# Side-chain replacements in a nanobody against a ubiquitin-like domain-containing protein

The target was a ubiquitin-like domain-containing protein from the NPAAA clade.

Target sequence: MATSRGRPPKRKSPDDNEATDNIQINFSIIDQDGRHMYFKVNHNLELIKVFKDFCERKNLEYETMQFLCDGIHIKGKHTPKMLNMEDDAEIFAATHQVGGGGDMRC

Starting nanobody (numbered sequentially, not by an antibody scheme): EVQLVESGGGLVQPGRSLTLSCAASGFVSSIFYIGWYRQAPGKQRELVAAILGENPIYADSVKGRFTISRDNAKNSIYLQMNSLRPEDTALYYCAALLRHNVRFYWGQGTQVTVSS

Predicted structure:
Amino acid sequence: MATSRGRPPKRKSPDDNEATDNIQINFSIIDQDGRHMYFKVNHNLELIKVFKDFCERKNLEYETMQFLCDGIHIKGKHTPKMLNMEDDAEIFAATHQVGGGGDMRC
Amino acid sequence: EVQLVESGGGLVQPGRSLTLSCAASGFVSSIFYIGWYRQAPGKQRELVAAILGENPIYADSVKGRFTISRDNAKNSIYLQMNSLRPEDTALYYCAALLRHNVRFYWGQGTQVTVSS
Repeated sequence: MATSRGRPPKRKSPDDNEATDNIQINFSIIDQDGRHMYFKVNHNLELIKVFKDFCERKNLEYETMQFLCDGIHIKGKHTPKMLNMEDDAEIFAATHQVGGGGDMRC
Repeated sequence: EVQLVESGGGLVQPGRSLTLSCAASGFVSSIFYIGWYRQAPGKQRELVAAILGENPIYADSVKGRFTISRDNAKNSIYLQMNSLRPEDTALYYCAALLRHNVRFYWGQGTQVTVSS
């Protein structure tokens, strides 16, 4: 059951209008449960800040996560500008199963 | 747009095995994540197993007992469920994400009941 929230308009704040570049991009991160978390950032912001915030809110370790946009793995050093992200882009977040040999016991 | 059709559910005794199938149709070439979720009465839907790209991901509760596999020729995935327990009782759903429009597509679900 989804929460019943009104759809507020995109919030505009004077603090979001930086003196040089005010190009903002909206996107969401979709987790493996299909839940969305929404972000609006300057397109020059390194996504590591977004990914760490996402992980903190989800009580996840950033180092255990992988992020994909358009099916392609993306890294925290990428920015929306570097990735040519369209507005309202969707990023998928999933845990990864590190191939550390599994449960090898004699 | 994709359609997912599950099959293979049923009533089985504890300790037995069952194989679920999910056939995908439509824009299947765009699928980059596909797998199995389950929902028991009164509980939230949870991940069971999925394939992201070529790499399987398993929930801790099923590691070593369940195996996910894919047959690309049939556009199908399978969940081999061994050593079934009563707590595995749930409605099992196939789910997929497409590369160019990242939203979950869900099947109708297939019931698995593990009872003596």

Every structure and outcome described here was predicted by computation, and none was measured.

## Step 1: Y33→R

The replacement Y33→R, in the binder's CDR1, ranked far worse than the starting design, which remained the template, the best design so far. Y33 had hydrogen-bonded to target Q32 and rested against target F92, a strand residue. Arginine can donate hydrogen bonds, but its flexible, charged chain was probably a poor substitute for a ring beside that phenylalanine. The variant could not be placed reliably on the target, so its contacts were unknown.

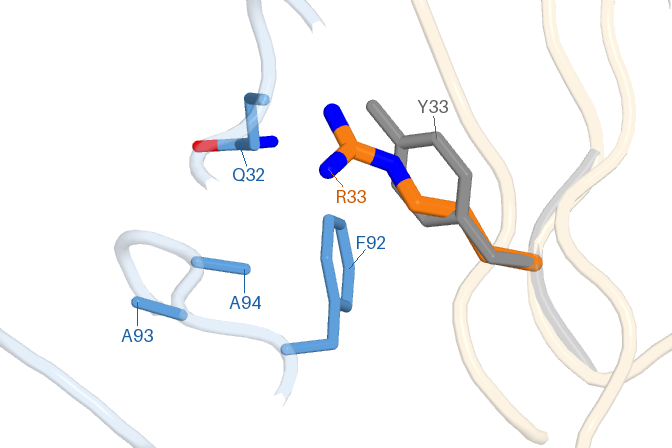
Y33→R laid onto the template's pose, with the old side chain in gray, the new one in orange, and target Q32, F92, A93 and A94 in blue. Only one of the repeated predictions is pictured each time, with dashes for its possible hydrogen bonds; a bond that most other predictions lack is treated as absent in the text.

## Step 2: Y33→G

At the same position, Y33→G was strongly disfavored by the calculation. Glycine left no side chain to reach target Q32 or cover target F92, and it may also have loosened CDR1. No dependable model of the complex emerged to separate these effects.

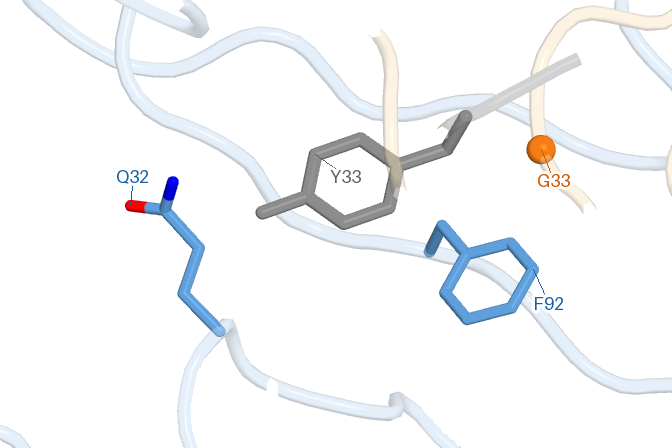
Y33→G beside target Q32 and F92.

## Step 3: F104→R

In the binder's CDR3, F104→R ranked far below the template. The phenylalanine had lain against target Q32 and G34. Because glycine has no side chain, it exposes backbone on which a flat ring can settle. Arginine presumably fitted that surface less well, although the variant's position was too uncertain to show this.

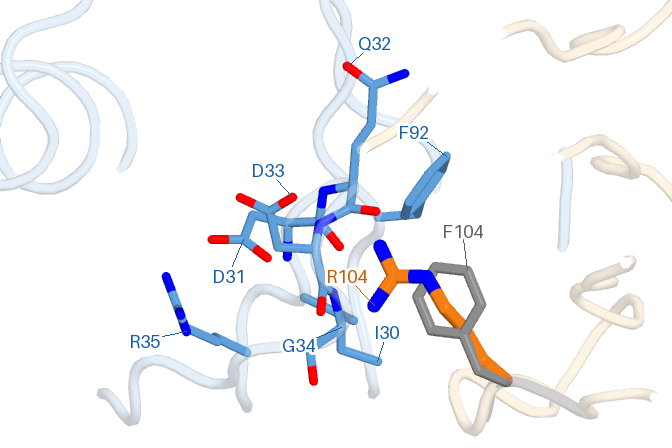
F104→R overlaid on the template's pose, with target I30 through R35 and F92.

## Step 4: F104→H

F104→H put a smaller, more polar ring at this CDR3 position, and the calculation strongly disfavored it. The prediction settled on no clear binding arrangement. A ring alone was apparently insufficient against target Q32 and G34, suggesting that the size or hydrophobicity of phenylalanine also mattered.

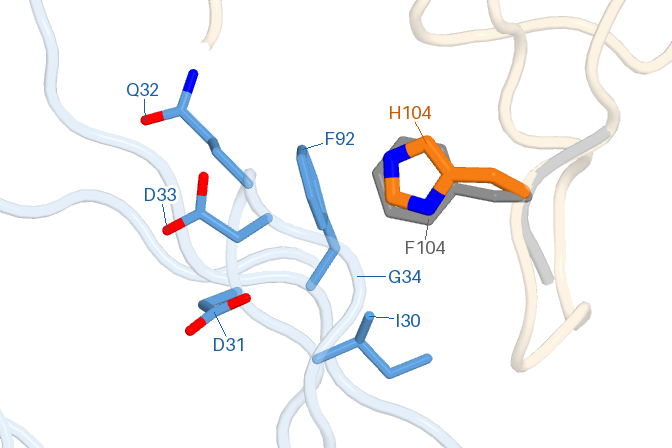
F104→H superimposed on the template's pose, near target I30 through G34 and F92.

## Step 5: I57→V

With I57→V in CDR2, the binder ranked worse than the template. I57 had only grazed target Q32, T95 and Q97, and valine is just one carbon smaller, yet the variant had no trustworthy placement. Such faint contacts did not explain the result.

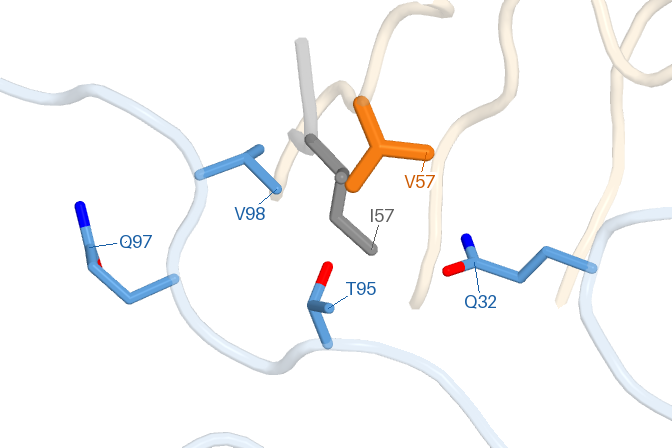
I57→V with target Q32, T95, Q97 and V98.

## Step 6: F104→M

The CDR3 replacement F104→M ranked much worse. Methionine preserved hydrophobic character but exchanged the rigid face that had met target Q32 and G34 for a flexible chain, and the complex could not be modelled with confidence. Taken with the histidine result, this suggested a need for a side chain both flat and nonpolar.

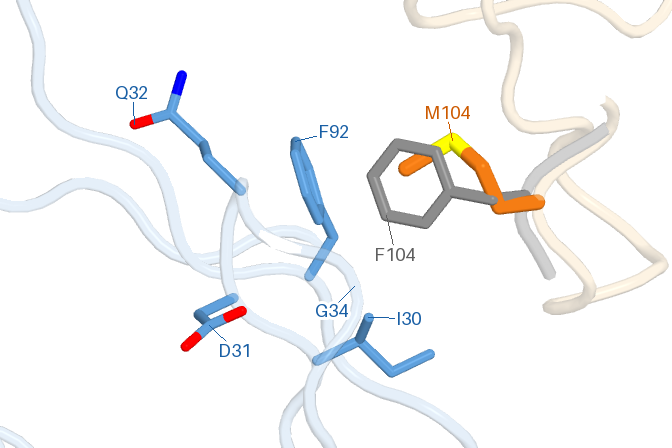
F104→M laid onto the template's pose, alongside target I30, D31, Q32, G34 and F92.

## Step 7: Y33→L

Back in CDR1, Y33→L was heavily disfavored relative to the template. Leucine could in principle offer a nonpolar surface to target F92, but it has no hydroxyl for target Q32, and its actual contacts remained unresolved. Arginine, glycine and leucine all lacked tyrosine's pairing of an aromatic ring with a polar tip, a plausible reason for their shared outcome.

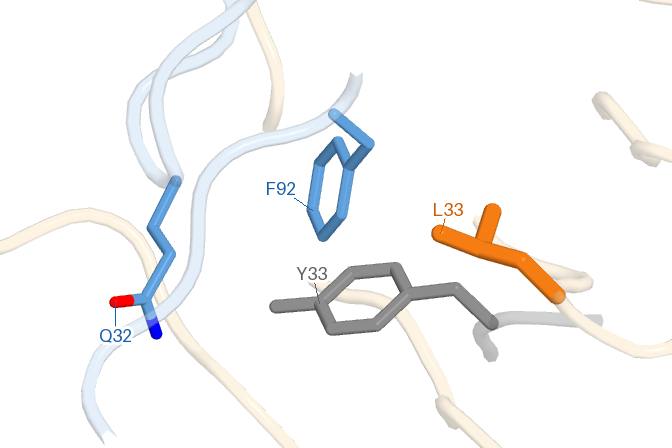
Y33→L next to target Q32 and F92.

## Step 8: F32→Y

F32→Y added a hydroxyl to the neighboring CDR1 residue and left the ranking essentially unchanged. Binder F32 had leaned on target G71 and F92, and tyrosine kept these contacts while also reaching target L68. The hydroxyl seemed to be tolerated, but it made no hydrogen bond to the target. The template kept F32.

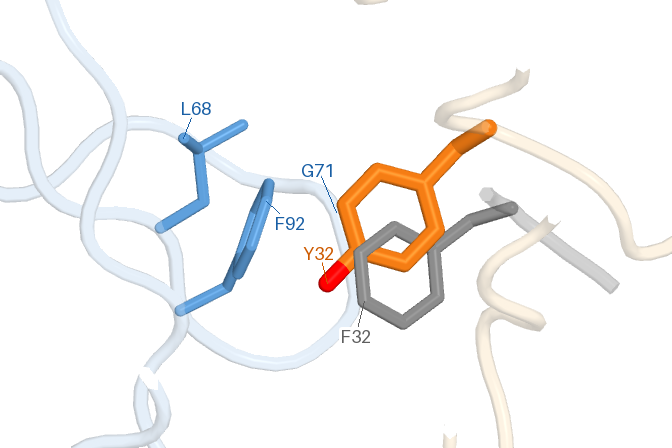
F32→Y among target L68, G71 and F92.

## Step 9: L97→V

Shortening a CDR3 side chain through L97→V was favored by the calculation, and this variant became the template. Valine touched target F92, as leucine had. The gains appeared elsewhere: binder Y33 now packed against target Q32 as well as hydrogen-bonding to it, and binder V102 reached target F92. The smaller, β-branched residue may have let the surrounding side chains settle closer to the target.

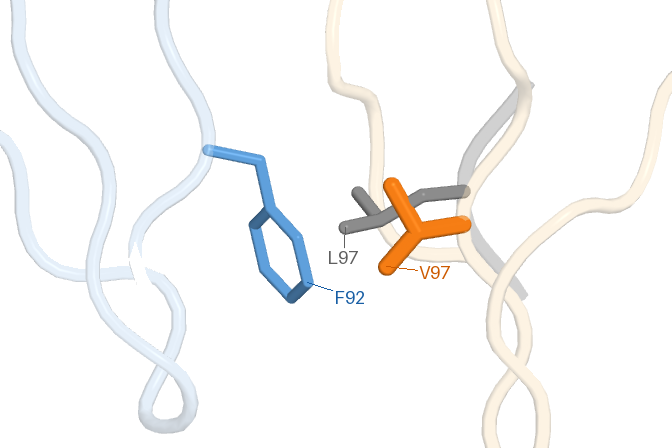
L97→V facing target F92.

## Step 10: F32→M

F32→M, in CDR1, ranked better than the new template and was carried forward with V97. In that template, binder F32 had contacted target L68, G71 and F92, whereas methionine retained only F92. The contacts therefore did not account for the improvement. One possibility was that a flexible chain fitted more easily here than the ring of either phenylalanine or tyrosine.

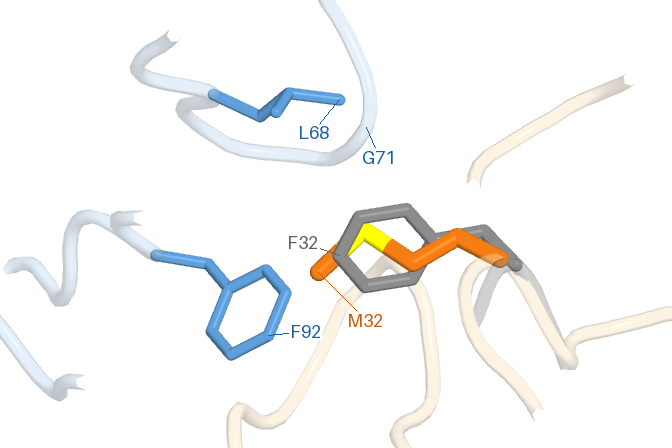
F32→M in the vicinity of target L68, G71 and F92.

## Step 11: V102→K

V102→K introduced a positive charge into CDR3 and ranked far worse. V102 had nestled against target I30, E90 and F92, with its backbone hydrogen-bonded to E90. Lysine might seem a natural partner for that glutamate, but no convincing complex was predicted. The compact valine probably suited the nonpolar neighbors and helped hold the backbone in position for its hydrogen bond.

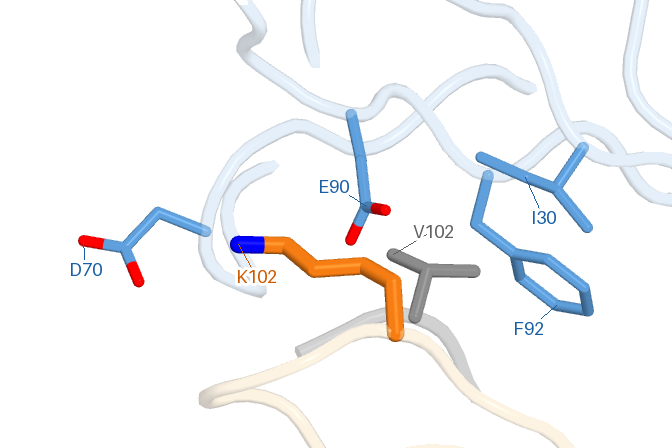
V102→K overlaid on the template's pose, with target I30, D70, E90 and F92.

## Step 12: F104→T

When F104→T was made in CDR3, the calculation disfavored it by a wide margin. In the current template, F104 lay against target F92 as well as Q32 and G34. Small, polar threonine was unlikely to span that surface, and the variant's orientation on the target was undetermined. Like arginine, histidine and methionine, it lacked a broad nonpolar ring.

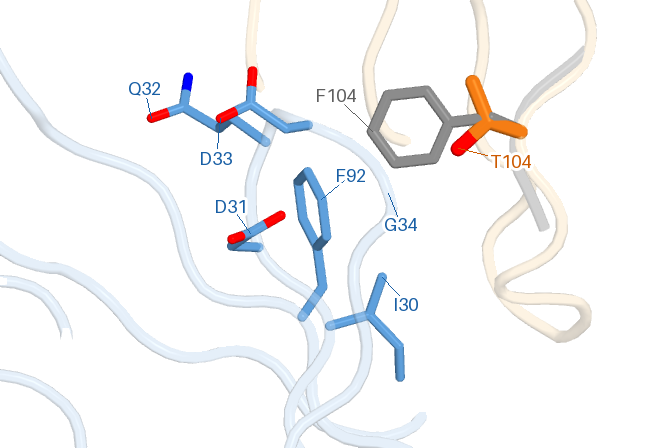
F104→T superimposed on the template's pose, beside target I30 through G34 and F92.

## Step 13: V102→R

The variant carrying V102→R in CDR3 ranked much worse than the template. It yielded no reliable geometry, so there was no evidence of a salt bridge to target E90. As with lysine, a long, charged chain probably could not reproduce valine's close fit against target I30 and F92.

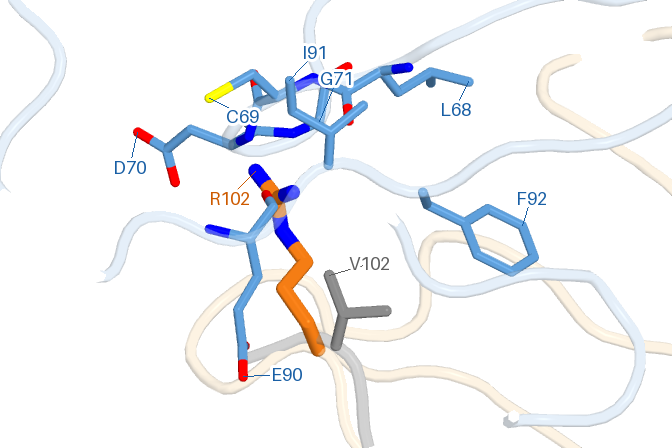
V102→R laid onto the template's pose, near target L68 through G71 and E90 through F92.

## Step 14: L52→M

In CDR2, L52→M was strongly disfavored. L52 had sat against the target's strand residues Q66, L68 and F92. Methionine kept these partners and added target A94, while binder R99, over in CDR3, lost its packing against target G71. The longer, unbranched chain may have fitted less snugly or shifted the binder, though these modest contact changes did not fully explain so large a drop.

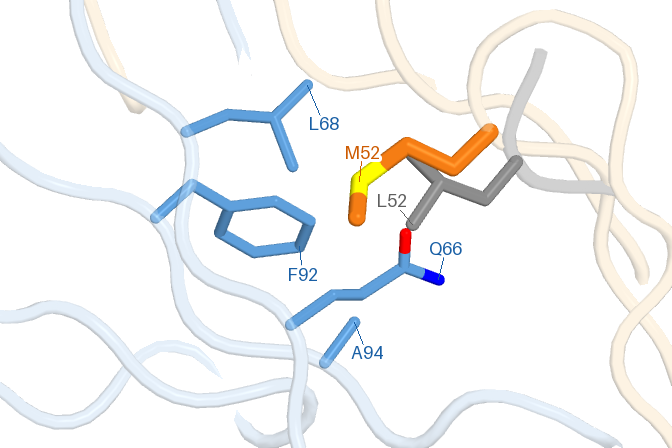
L52→M against target Q66, L68, F92 and A94.

## Step 15: L52→W

L52→W placed a much bulkier residue at the same site and ranked far below the template. The prediction could not seat this binder with any certainty. The indole ring may have been too large for the space beside target Q66, L68 and F92. Since methionine and tryptophan are both hydrophobic, leucine's particular shape appeared to matter.

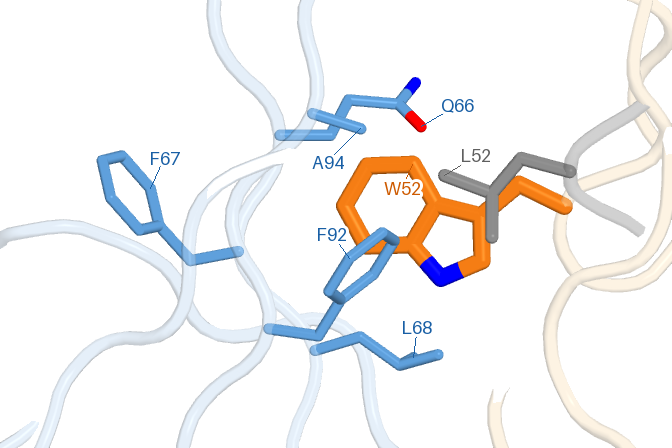
L52→W with target Q66, F67, L68, F92 and A94.

## Step 16: Y58→G

Y58→G removed an entire CDR2 side chain and was neither favored nor disfavored. The backbone of Y58 had hydrogen-bonded to target Q97 in the starting design, but in the current template the residue merely brushed it. Glycine made no persistent contact with the target. The ring evidently contributed little to predicted binding, and with nothing gained, the template kept Y58.

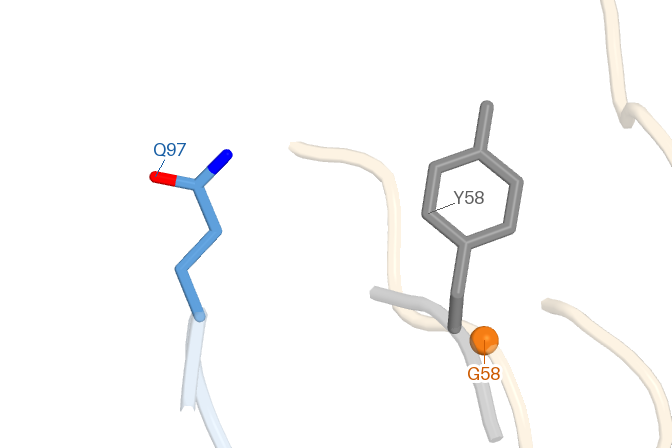
Y58→G near target Q97.

## Step 17: N101→R

The CDR3 replacement N101→R ranked better and entered the template. Both asparagine and arginine made only glancing contact with target E90, so direct contacts did not explain the gain. Longer-range attraction to the glutamate may have helped, although no salt bridge was modelled. Unlike the arginine tried at binder position 102, this one displaced no side chain closely packed on the target.

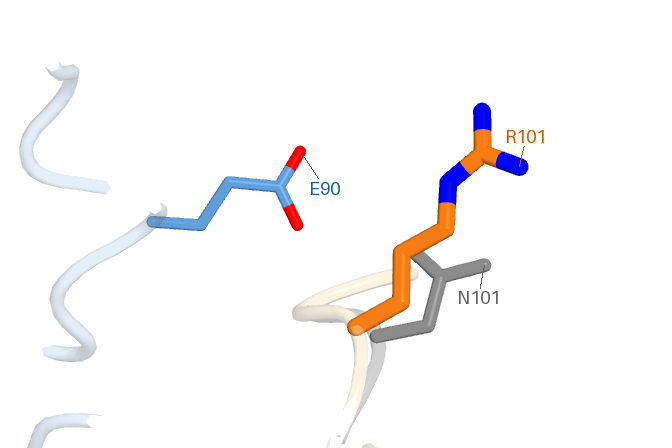
N101→R alongside target E90.

## The resulting design

The best design combined L97→V + F32→M + N101→R. It ranked far better than the starting nanobody, and its interface was predicted with moderate confidence.

Final sequence: EVQLVESGGGLVQPGRSLTLSCAASGFVSSIMYIGWYRQAPGKQRELVAAILGENPIYADSVKGRFTISRDNAKNSIYLQMNSLRPEDTALYYCAAVLRHRVRFYWGQGTQVTVSS

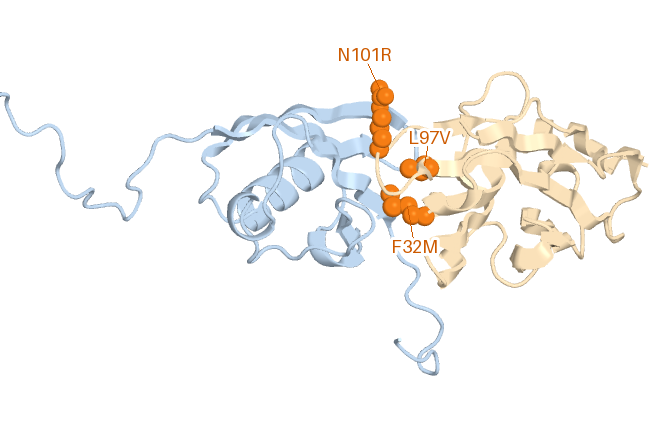
The whole final complex, with the target in pale blue, the binder in pale orange, and the side chains changed by L97→V + F32→M + N101→R as orange spheres.

## What this target wanted from a binder

The predictions favored a close-fitting, largely nonpolar cluster around target F92, formed by binder M32, Y33, L52, V97, V102 and F104. Hydrogen bonds accompanied it: binder Y33 to target Q32, the binder's framework Y37 to the backbone of Q32, and the backbone of binder V102 to target E90. Binder R99 lay against target D70 and G71 and shared a backbone-to-backbone hydrogen bond with G71. Y37 and R99 were never replaced, so their importance was untested.

At the binder's most sensitive positions, the calculation preferred a hydrogen-bonding aromatic tyrosine at 33, a flat, nonpolar phenylalanine at 104, a branched leucine at 52 and a compact valine at 102. It also favored the smaller valine at 97, flexible methionine at 32 and arginine at the peripheral position 101. Position 58 tolerated loss of its side chain, whereas isoleucine ranked above valine at 57 despite its faint contacts.

The predictions argued against removing the binder's rings at 33 and 104, substituting histidine at 104, putting a long, positively charged chain at 102, or lengthening or enlarging residue 52. Touching more of the target did not by itself improve the ranking, and the fit of each side chain around target F92 appeared to matter more.